# Nanobody substitutions at a helical face of phasin

A phenylalanine projects from a helix of our target, the phasin protein of *Insolitispirillum peregrinum*, offering its nonpolar ring to a binder. Tyrosines lie nearby, with charged residues toward the edges of the site. The binder is a 120-residue nanobody (VHH).

Target sequence: MSDIDLQDLSKAELIALIQRNIPFFRPTHLLEVRINTLERKATAAFDAYVCASKRSRDAAQPLQQAWAAFRSEGSPAALETATKKQLEWDTAHTEANKHYAQYTRLENAAHQLRTKLLTL

Starting binder: QVQLQESGGGLVQAGGSLRLSCAASGSTFGINFMGWYRQAPGKQRELVAHSIDDDILYYADSVKGRFTISRDNAKNTVYLQMNSLKPEDTAVYYCNAIQRLSSGYYRRYWGQGTQVTVSS

The predicted pose of the binder on its target:
Amino acid sequence: MSDIDLQDLSKAELIALIQRNIPFFRPTHLLEVRINTLERKATAAFDAYVCASKRSRDAAQPLQQAWAAFRSEGSPAALETATKKQLEWDTAHTEANKHYAQYTRLENAAHQLRTKLLTL
Amino acid sequence: QVQLQESGGGLVQAGGSLRLSCAASGSTFGINFMGWYRQAPGKQRELVAHSIDDDILYYADSVKGRFTISRDNAKNTVYLQMNSLKPEDTAVYYCNAIQRLSSGYYRRYWGQGTQVTVSS
């Protein structure tokens, strides 16, 4: 193994070398790779969901304050500020919902494949 | 491994209240999210409420103002206070938890469910 430069091997030779070093090749390897890919993507979607949820939470009090200022002042400047803060909250909220839906889809797909793997 | 156990379901008249509890046991470090889903007969499971990191709360539109989610981190327990119950709230309620593993991946867990029946 240490005498071989893996970059010099063909794809078939690399596959054969891996198989020789894993003496009990399982027919489920492609399923395992797909599960790992789905789980990695689900992790990224969940991290994005948490990030967007924190932005939405952080936008809530400035939004409330901006609308309170508009109700008190009634000025065009106060309305513009409140409208901008509303858009910021709406954007973060929509992004969070999108990411949670994506996370749910990926996790369900991974779960279905993991269940199938356990039956093999 | 994390096990979730729901309790507090039952039969209640419309307008009444119930409090659901879900206790997490086992290797509970890293649980970021706890929440509640429900499933009525013949319908898909739907998200009711969840919390992220003890301070980011989400409620489905159908339950806002009537349901309150809370956590007791010392007991690894999440609660769902359900007030002003309607027959439409009749379902099996499932606890859900999401744990961030040391590997950086997330693992999702489900309880076995507790029945809530709201009679008119």
């Amino acid at each position: 193994m240490s005498d071989i430069d893996l970059q010099d091997l063909s794809k078939a030779e690399l596959i054969a070398l891996i198989q020789r070093n894993i003496p009990f090749f399982r027919p489920t390897h492609l399923l395992e790779v797909r599960i790992n890919t789905l789980e990695r993507k689900a992790t990224a979607a969940f991290d994005a969901y948490v990030c967007a949820s924190k932005r939405s939470r952080d936008a809530a009090q400035p939004l409330q304050q901006a609308w309170a200022a508009f109700r008190s002042e009634g000025s065009p400047a106060a309305l513009e500020t409140a409208t901008k803060k509303q858009l910021e909250w709406d954007t973060a909220h929509t992004e969070a919902n999108k990411h949670y839906a994506q996370y749910t889809r990926l996790e369900n797909a991974a779960h279905q494949l993991r269940t199938k793997l356990l039956t093999l | 491994q994390v096990q979730l156990q729901e309790s507090g379901g039952g039969l209640v008249q419309a307008g009444g209240s119930l409090r659901l509890s879900c206790a997490a046991s086992g290797s509970t470090f890293g649980i970021n999210f706890m929440g509640w889903y429900r499933q009525a007969p013949g319908k898909q499971r739907e998200l009711v409420a969840h919390s992220i990191d003890d301070d980011i709360l989400y409620y489905a539109d159908s339950v806002k103002g009537r349901f309150t989610i809370s956590r007791d981190n010392a007991k690894n327990t999440v609660y769902l206070q359900m007030n002003s119950l309607k027959p439409e709230d009749t379902a099996v309620y499932y606890c859900n938890a999401i744990q961030r593993l040391s590997s950086g991946y997330y693992r999702r867990y489900w309880g076995q469910g507790t029945q809530v029946t709201v009679s008119s």

Numbering runs sequentially along each chain, without an antibody scheme. Every structure here, like every gain or loss in binding, is a computational estimate rather than a measurement.

That phenylalanine is target Phe46, initially touched by binder Phe33, Ile98 and Tyr106. Of the binder's three variable loops, CDR1 and CDR3 meet this ring, while CDR2 lies along the target from Tyr49 to Arg57. Each trial makes one substitution in the best design so far and is judged against that design.

## Trial 1: Y105Q

Binder Tyr105, in CDR3, rests against target Arg40 and is replaced by glutamine. The predicted effect of Y105Q on binding is a probable impairment, so tyrosine stays. The variant has no reliable placement on the target. Perhaps a broad ring covers the arginine side chain better than a flexible amide can.

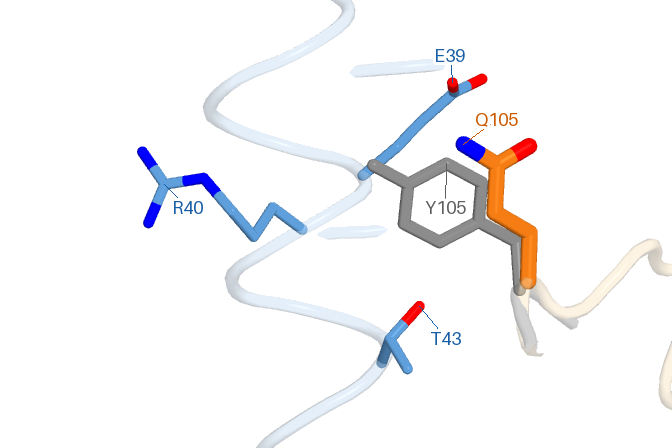
Y105Q laid onto the earlier pose, with the old side chain gray, the new one orange, and target Glu39, Arg40 and Thr43 blue. Here and below, any dashes link polar atoms that lie close in one sampled model; some don't hold up in repeat predictions, and the text doesn't count them.

## Trial 2: Y106F

Binder Tyr106, also in CDR3, touches target Thr43, Phe46 and Asp47 and hydrogen-bonds to Asp47. Phenylalanine removes only its hydroxyl. With Y106F in place, the binder is predicted to bind far worse, and tyrosine is retained. The bound arrangement becomes uncertain, so we cannot tell whether the hydrogen bond itself matters.

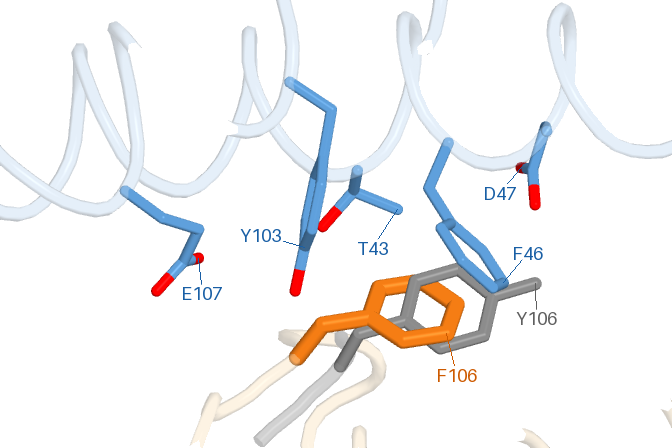
Y106F beside target Thr43, Phe46, Asp47 and Tyr103.

## Trial 3: I98R

Binder Ile98, in CDR3, sits against target Phe46 and Tyr103. The I98R change seems to hurt predicted binding and is dropped. No dependable pose emerges, but a long, charged side chain plausibly fits these two rings less well than compact, nonpolar isoleucine.

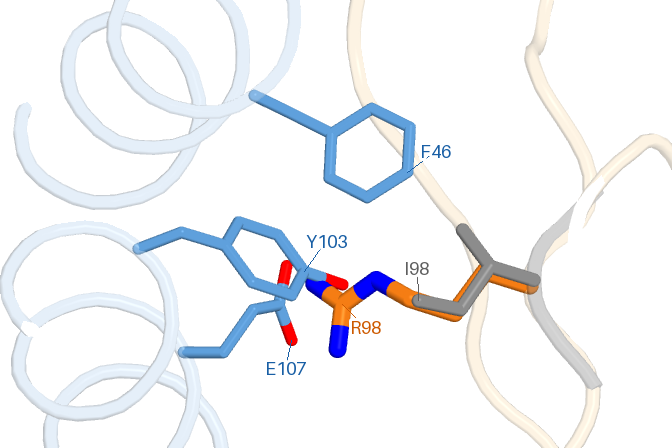
I98R laid onto the earlier pose, with target Phe46, Tyr103 and Glu107.

## Trial 4: Y105G

Glycine at binder position 105 removes the side chain that leans on target Arg40. The computed outcome of Y105G is a loss of binding, and the starting design stands. The new contacts are uncertain. Both glycine and glutamine lack the ring, which suggests that its packing is useful.

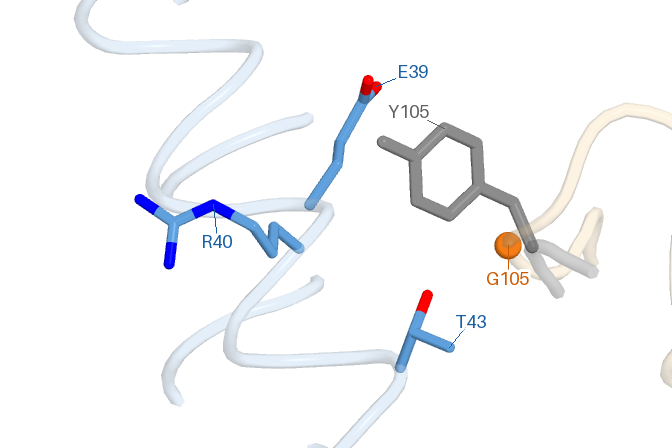
Y105G near target Glu39, Arg40 and Thr43.

## Trial 5: R108V

Binder Arg108, in CDR3, lies along target Glu107 and hydrogen-bonds to target Asn108. When binding is modelled for R108V, the result is a loss relative to the best design so far, so arginine remains. The variant cannot be placed with confidence. Valine presumably lacks the reach and charge that suit this acidic spot.

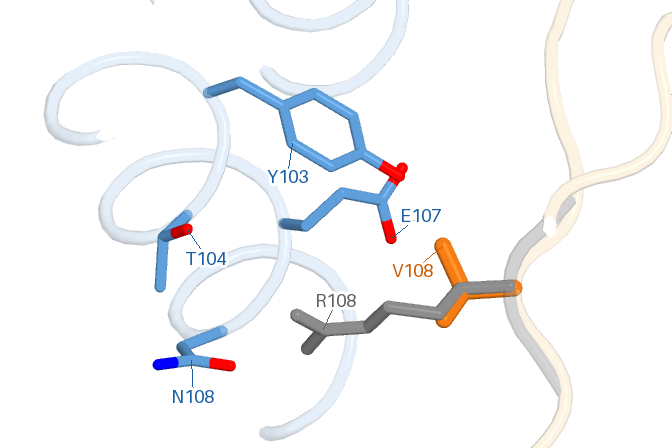
R108V laid onto the earlier pose, with target Thr104, Glu107 and Asn108.

## Trial 6: R108N

Asparagine puts a short, neutral amide where binder Arg108 reaches target Glu107 and Asn108. R108N is expected to leave the binder far weaker and is discarded. Although no trustworthy pose is available, the result suggests that polarity alone cannot replace arginine's length and charge.

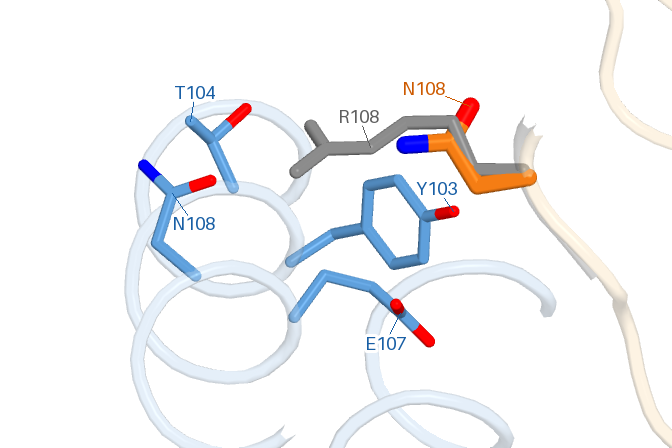
R108N laid onto the earlier pose, near target Tyr103, Glu107 and Asn108.

## Trial 7: Y106Q

Glutamine replaces binder Tyr106, trading the ring that meets target Thr43, Phe46 and Asp47 for a flexible polar group. The prediction for Y106Q is a probable impairment, and it is set aside. Its position on the target is unresolved. An amide may be a poor partner for the nonpolar Phe46.

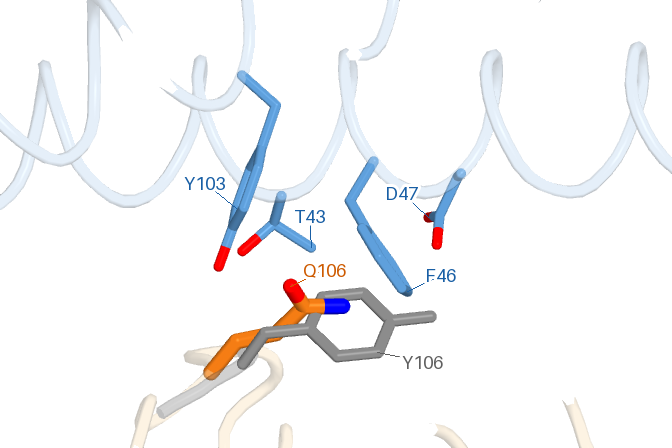
Y106Q with target Thr43, Phe46, Asp47 and Tyr103.

## Trial 8: Y106L

Leucine offers a branched hydrocarbon where binder Tyr106 touches target Thr43 and Phe46 and bonds to Asp47. With Y106L in place, the binder is predicted to bind better, and this becomes the best design so far.

Leu106 keeps the contacts with Thr43 and Phe46 and gives up Asp47. The hydrogen bond is therefore dispensable in the model. Since phenylalanine and glutamine both fare poorly, the likely preference is for a smaller, aliphatic shape.

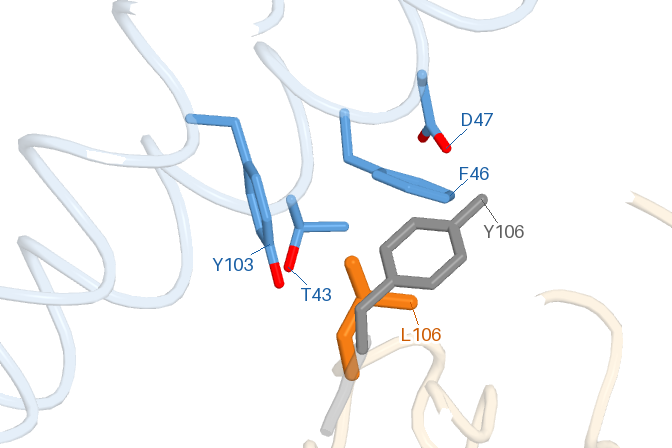
Y106L beside target Thr43, Phe46, Asp47 and Tyr103.

## Trial 9: F33L

Binder Phe33, in CDR1, presses against target Phe46 and now becomes leucine. The computed outcome of F33L is improved binding, so it is carried forward with Y106L.

Leu33 still touches Phe46. Elsewhere, binder His50 gains contact with target Tyr100, and binder Ile56 with target Val50. The smaller side chain may let the neighbouring surface settle closer.

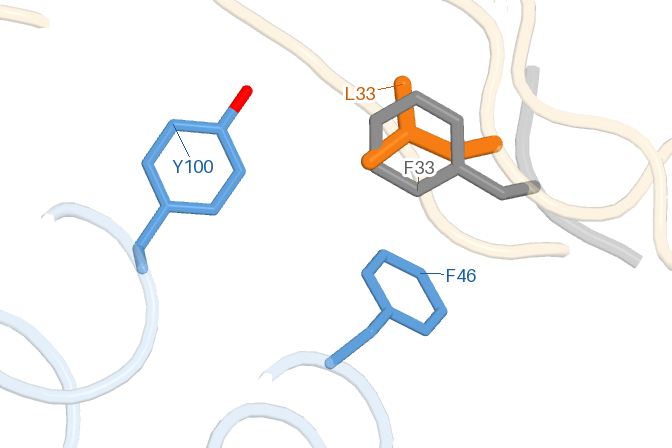
F33L with target Phe46 and Tyr100.

## Trial 10: R108M

Methionine keeps much of the length of binder Arg108, the partner of target Glu107 and Asn108, but has no charge. Modelled binding for R108M shows a large loss against the best design so far, and arginine stays.

The binder adopts a different pose, with Met108 against target Ile18, Pro23 and Phe25 and a hydrogen bond between its backbone and that of Pro23. Taken with valine and asparagine, this suggests that arginine helps hold the binder at its original site.

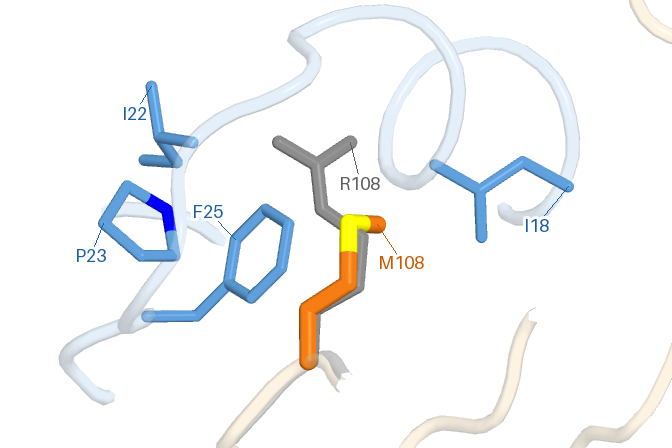
R108M with the old binder laid onto the new pose, near target Ile18, Pro23 and Phe25.

## Trial 11: I56Q

Binder Ile56, in CDR2, lies across target Val50, Ser53 and Lys54. I56Q is expected to make binding much weaker and is not kept.

Gln56 touches Lys54 and hydrogen-bonds to the backbone of Val50, while binder Arg108 gains a salt bridge to target Glu107. These bonds probably fail to repay the lost nonpolar packing and the cost of stripping water from an amide.

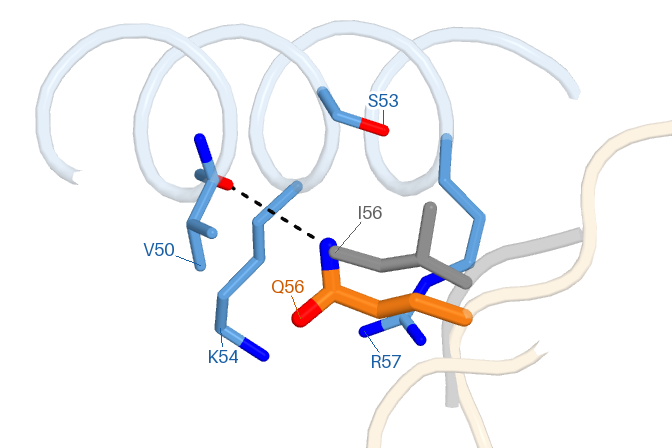
I56Q beside target Val50, Ser53, Lys54 and Arg57.

## Trial 12: H50Q

Binder His50, in CDR2, hydrogen-bonds to target Tyr49 and nestles against both Tyr49 and Tyr100. For H50Q, the prediction is a probable impairment, so histidine remains.

Gln50 preserves the hydrogen bond but loses the packing. Binder Leu47, Ile56 and Leu106 also part from target Tyr100, Val50 and Thr43, respectively. The histidine ring apparently helps seat the wider interface.

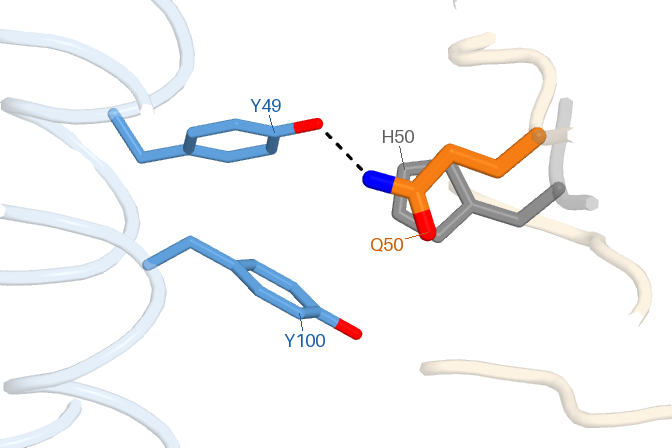
H50Q with target Tyr49 and Tyr100.

## Trial 13: L106Q

Binder Leu106, which at this stage touches target Thr43, Phe46 and Tyr103, becomes the similarly sized glutamine. With L106Q in place, predicted binding is far worse, and leucine is retained.

Gln106 reaches Thr43 and Phe46 but not Tyr103, and binder Ile56 loses target Val50. Polarity again seems poorly suited to this aromatic patch.

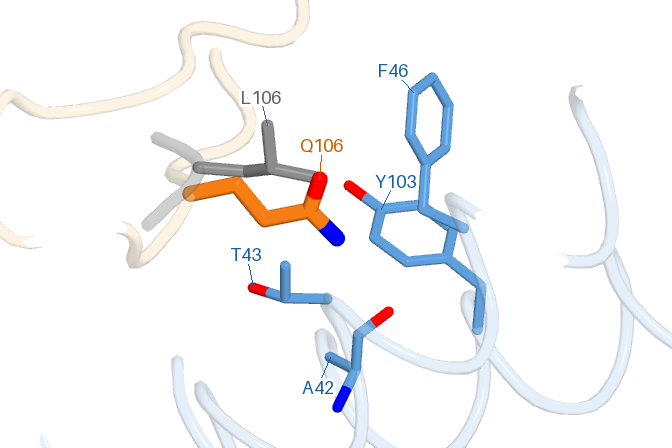
L106Q near target Ala42, Thr43, Phe46 and Tyr103.

## Trial 14: N32E

Binder Asn32, in CDR1, only grazes target Phe46, and glutamate adds a negative charge there. The N32E change seems to help predicted binding, and it joins F33L+Y106L.

Glu32 is just as peripheral, but CDR2 shifts. Binder Ile52 moves from target Tyr49 to Val50, binder Asp55 gains a salt bridge to target Lys54, and binder Leu57 meets target Ser53. Binder Ile56 leaves Val50 and Ser53. The contacts of Glu32 itself do not explain the gain.

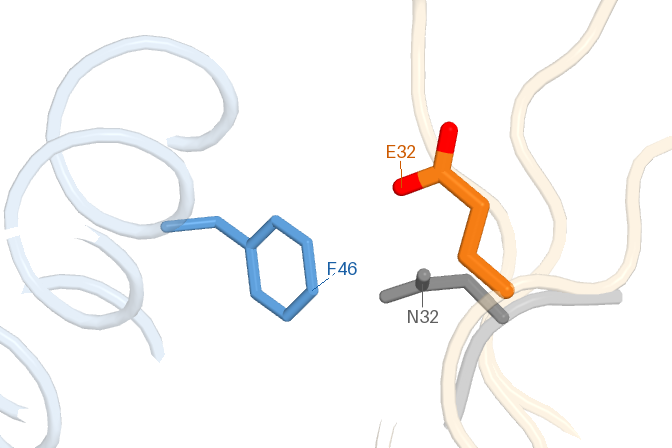
N32E beside target Phe46.

## Trial 15: G104I

Binder Gly104, in CDR3, makes only glancing contact with target Thr43. Isoleucine adds a bulky branched side chain. The computed outcome of G104I is a large loss of binding, so glycine stays.

Ile104 meets target Arg40, and its backbone hydrogen-bonds to Thr43. However, binder Arg107 loses a salt bridge to target Glu39 and contact with target Arg114. The loop may depend on glycine's small size or backbone freedom.

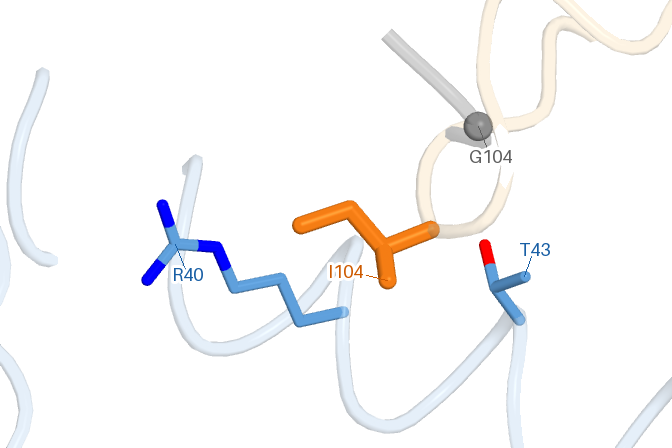
G104I with the old binder laid onto the new pose, near target Arg40 and Thr43.

## Trial 16: I98Y

Tyrosine introduces a ring where binder Ile98 meets target Phe46 and Tyr103. When binding is modelled for I98Y, it falls far below that of the best design so far, and the substitution is dropped. No reliable pose results. As with arginine, the side chain may not fit the space that isoleucine fills.

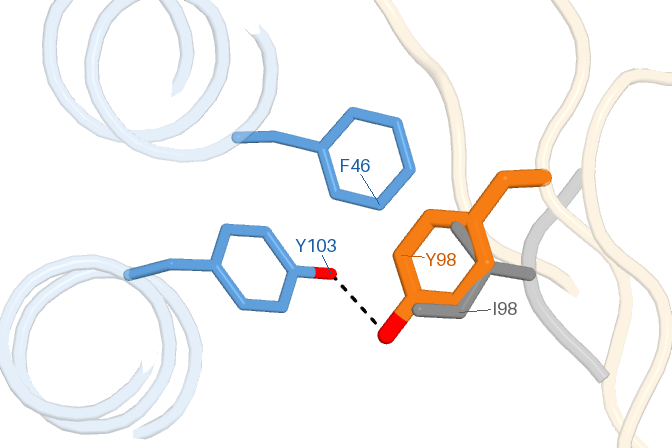
I98Y with target Phe46 and Tyr103.

## Trial 17: L106P

Binder Leu106, against target Thr43, Phe46 and Tyr103, becomes proline, whose ring restricts the backbone. L106P is expected to make the binder stronger and is carried forward.

Pro106 keeps those contacts and adds a hydrogen bond from its backbone to Tyr103. Binder Ile52 returns from target Val50 to Tyr49, and binder Ile56 gains target Ser53 and Lys54, which binder Leu57 and Asp55 release. Proline plausibly supplies compact aliphatic packing while steadying CDR3.

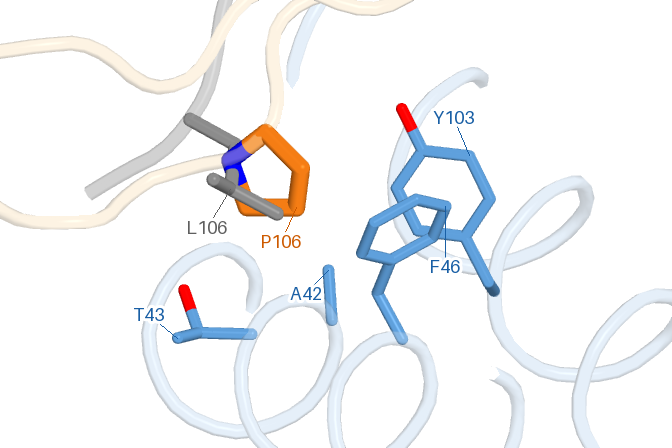
L106P beside target Ala42, Thr43, Phe46 and Tyr103.

## Trial 18: I98Q

Glutamine places a neutral amide where binder Ile98 contacts target Phe46 and Tyr103. With I98Q in place, the binder is predicted to bind far worse, so isoleucine is kept. The pose is uncertain, but losses with arginine, tyrosine and glutamine suggest that both shape and nonpolar character matter here.

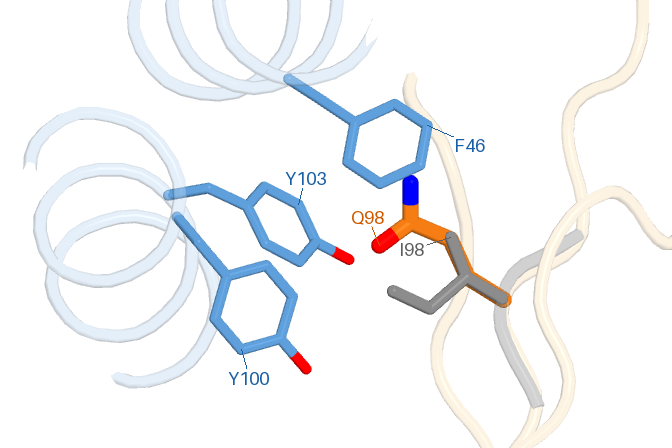
I98Q laid onto the earlier pose, with target Phe46, Tyr100 and Tyr103.

## The resulting design: N32E+F33L+Y106P

The best design overall comes from trial 17. It is predicted to bind far better than the starting nanobody, and its interface is modelled with confidence.

Final binder: QVQLQESGGGLVQAGGSLRLSCAASGSTFGIELMGWYRQAPGKQRELVAHSIDDDILYYADSVKGRFTISRDNAKNTVYLQMNSLKPEDTAVYYCNAIQRLSSGYPRRYWGQGTQVTVSS

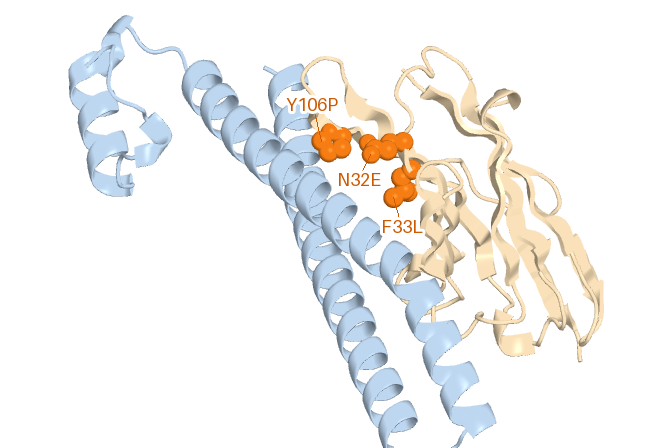
The whole final complex, with the target pale blue, the binder pale orange and the side chains of N32E+F33L+Y106P as orange spheres.

## What this target wants from a binder

Around target Phe46 and Tyr103, the predictions favor compact aliphatic side chains: binder Leu33, Ile98 and Pro106, with leucine the runner-up at 106. Aromatic or polar alternatives fare worse wherever they are tried at these positions.

At target Tyr49 and Tyr100, the models favor binder His50, which combines a hydrogen bond with ring packing. Further along the helix, they favor nonpolar binder Ile56. Binder Tyr37, Leu47 and Ile52 also meet the two tyrosines, and binder Asp55 and Arg100 form salt bridges with target Arg57 and Asp47, though no trial tests these positions.

Toward the edges, the predictions favor binder Arg108 opposite target Glu107, along with binder Tyr105, Gly104 and, for unclear reasons, Glu32. They argue against neutral replacements at 108, bulk at 104, removing the ring at 105, and trading close nonpolar packing for an extra hydrogen bond.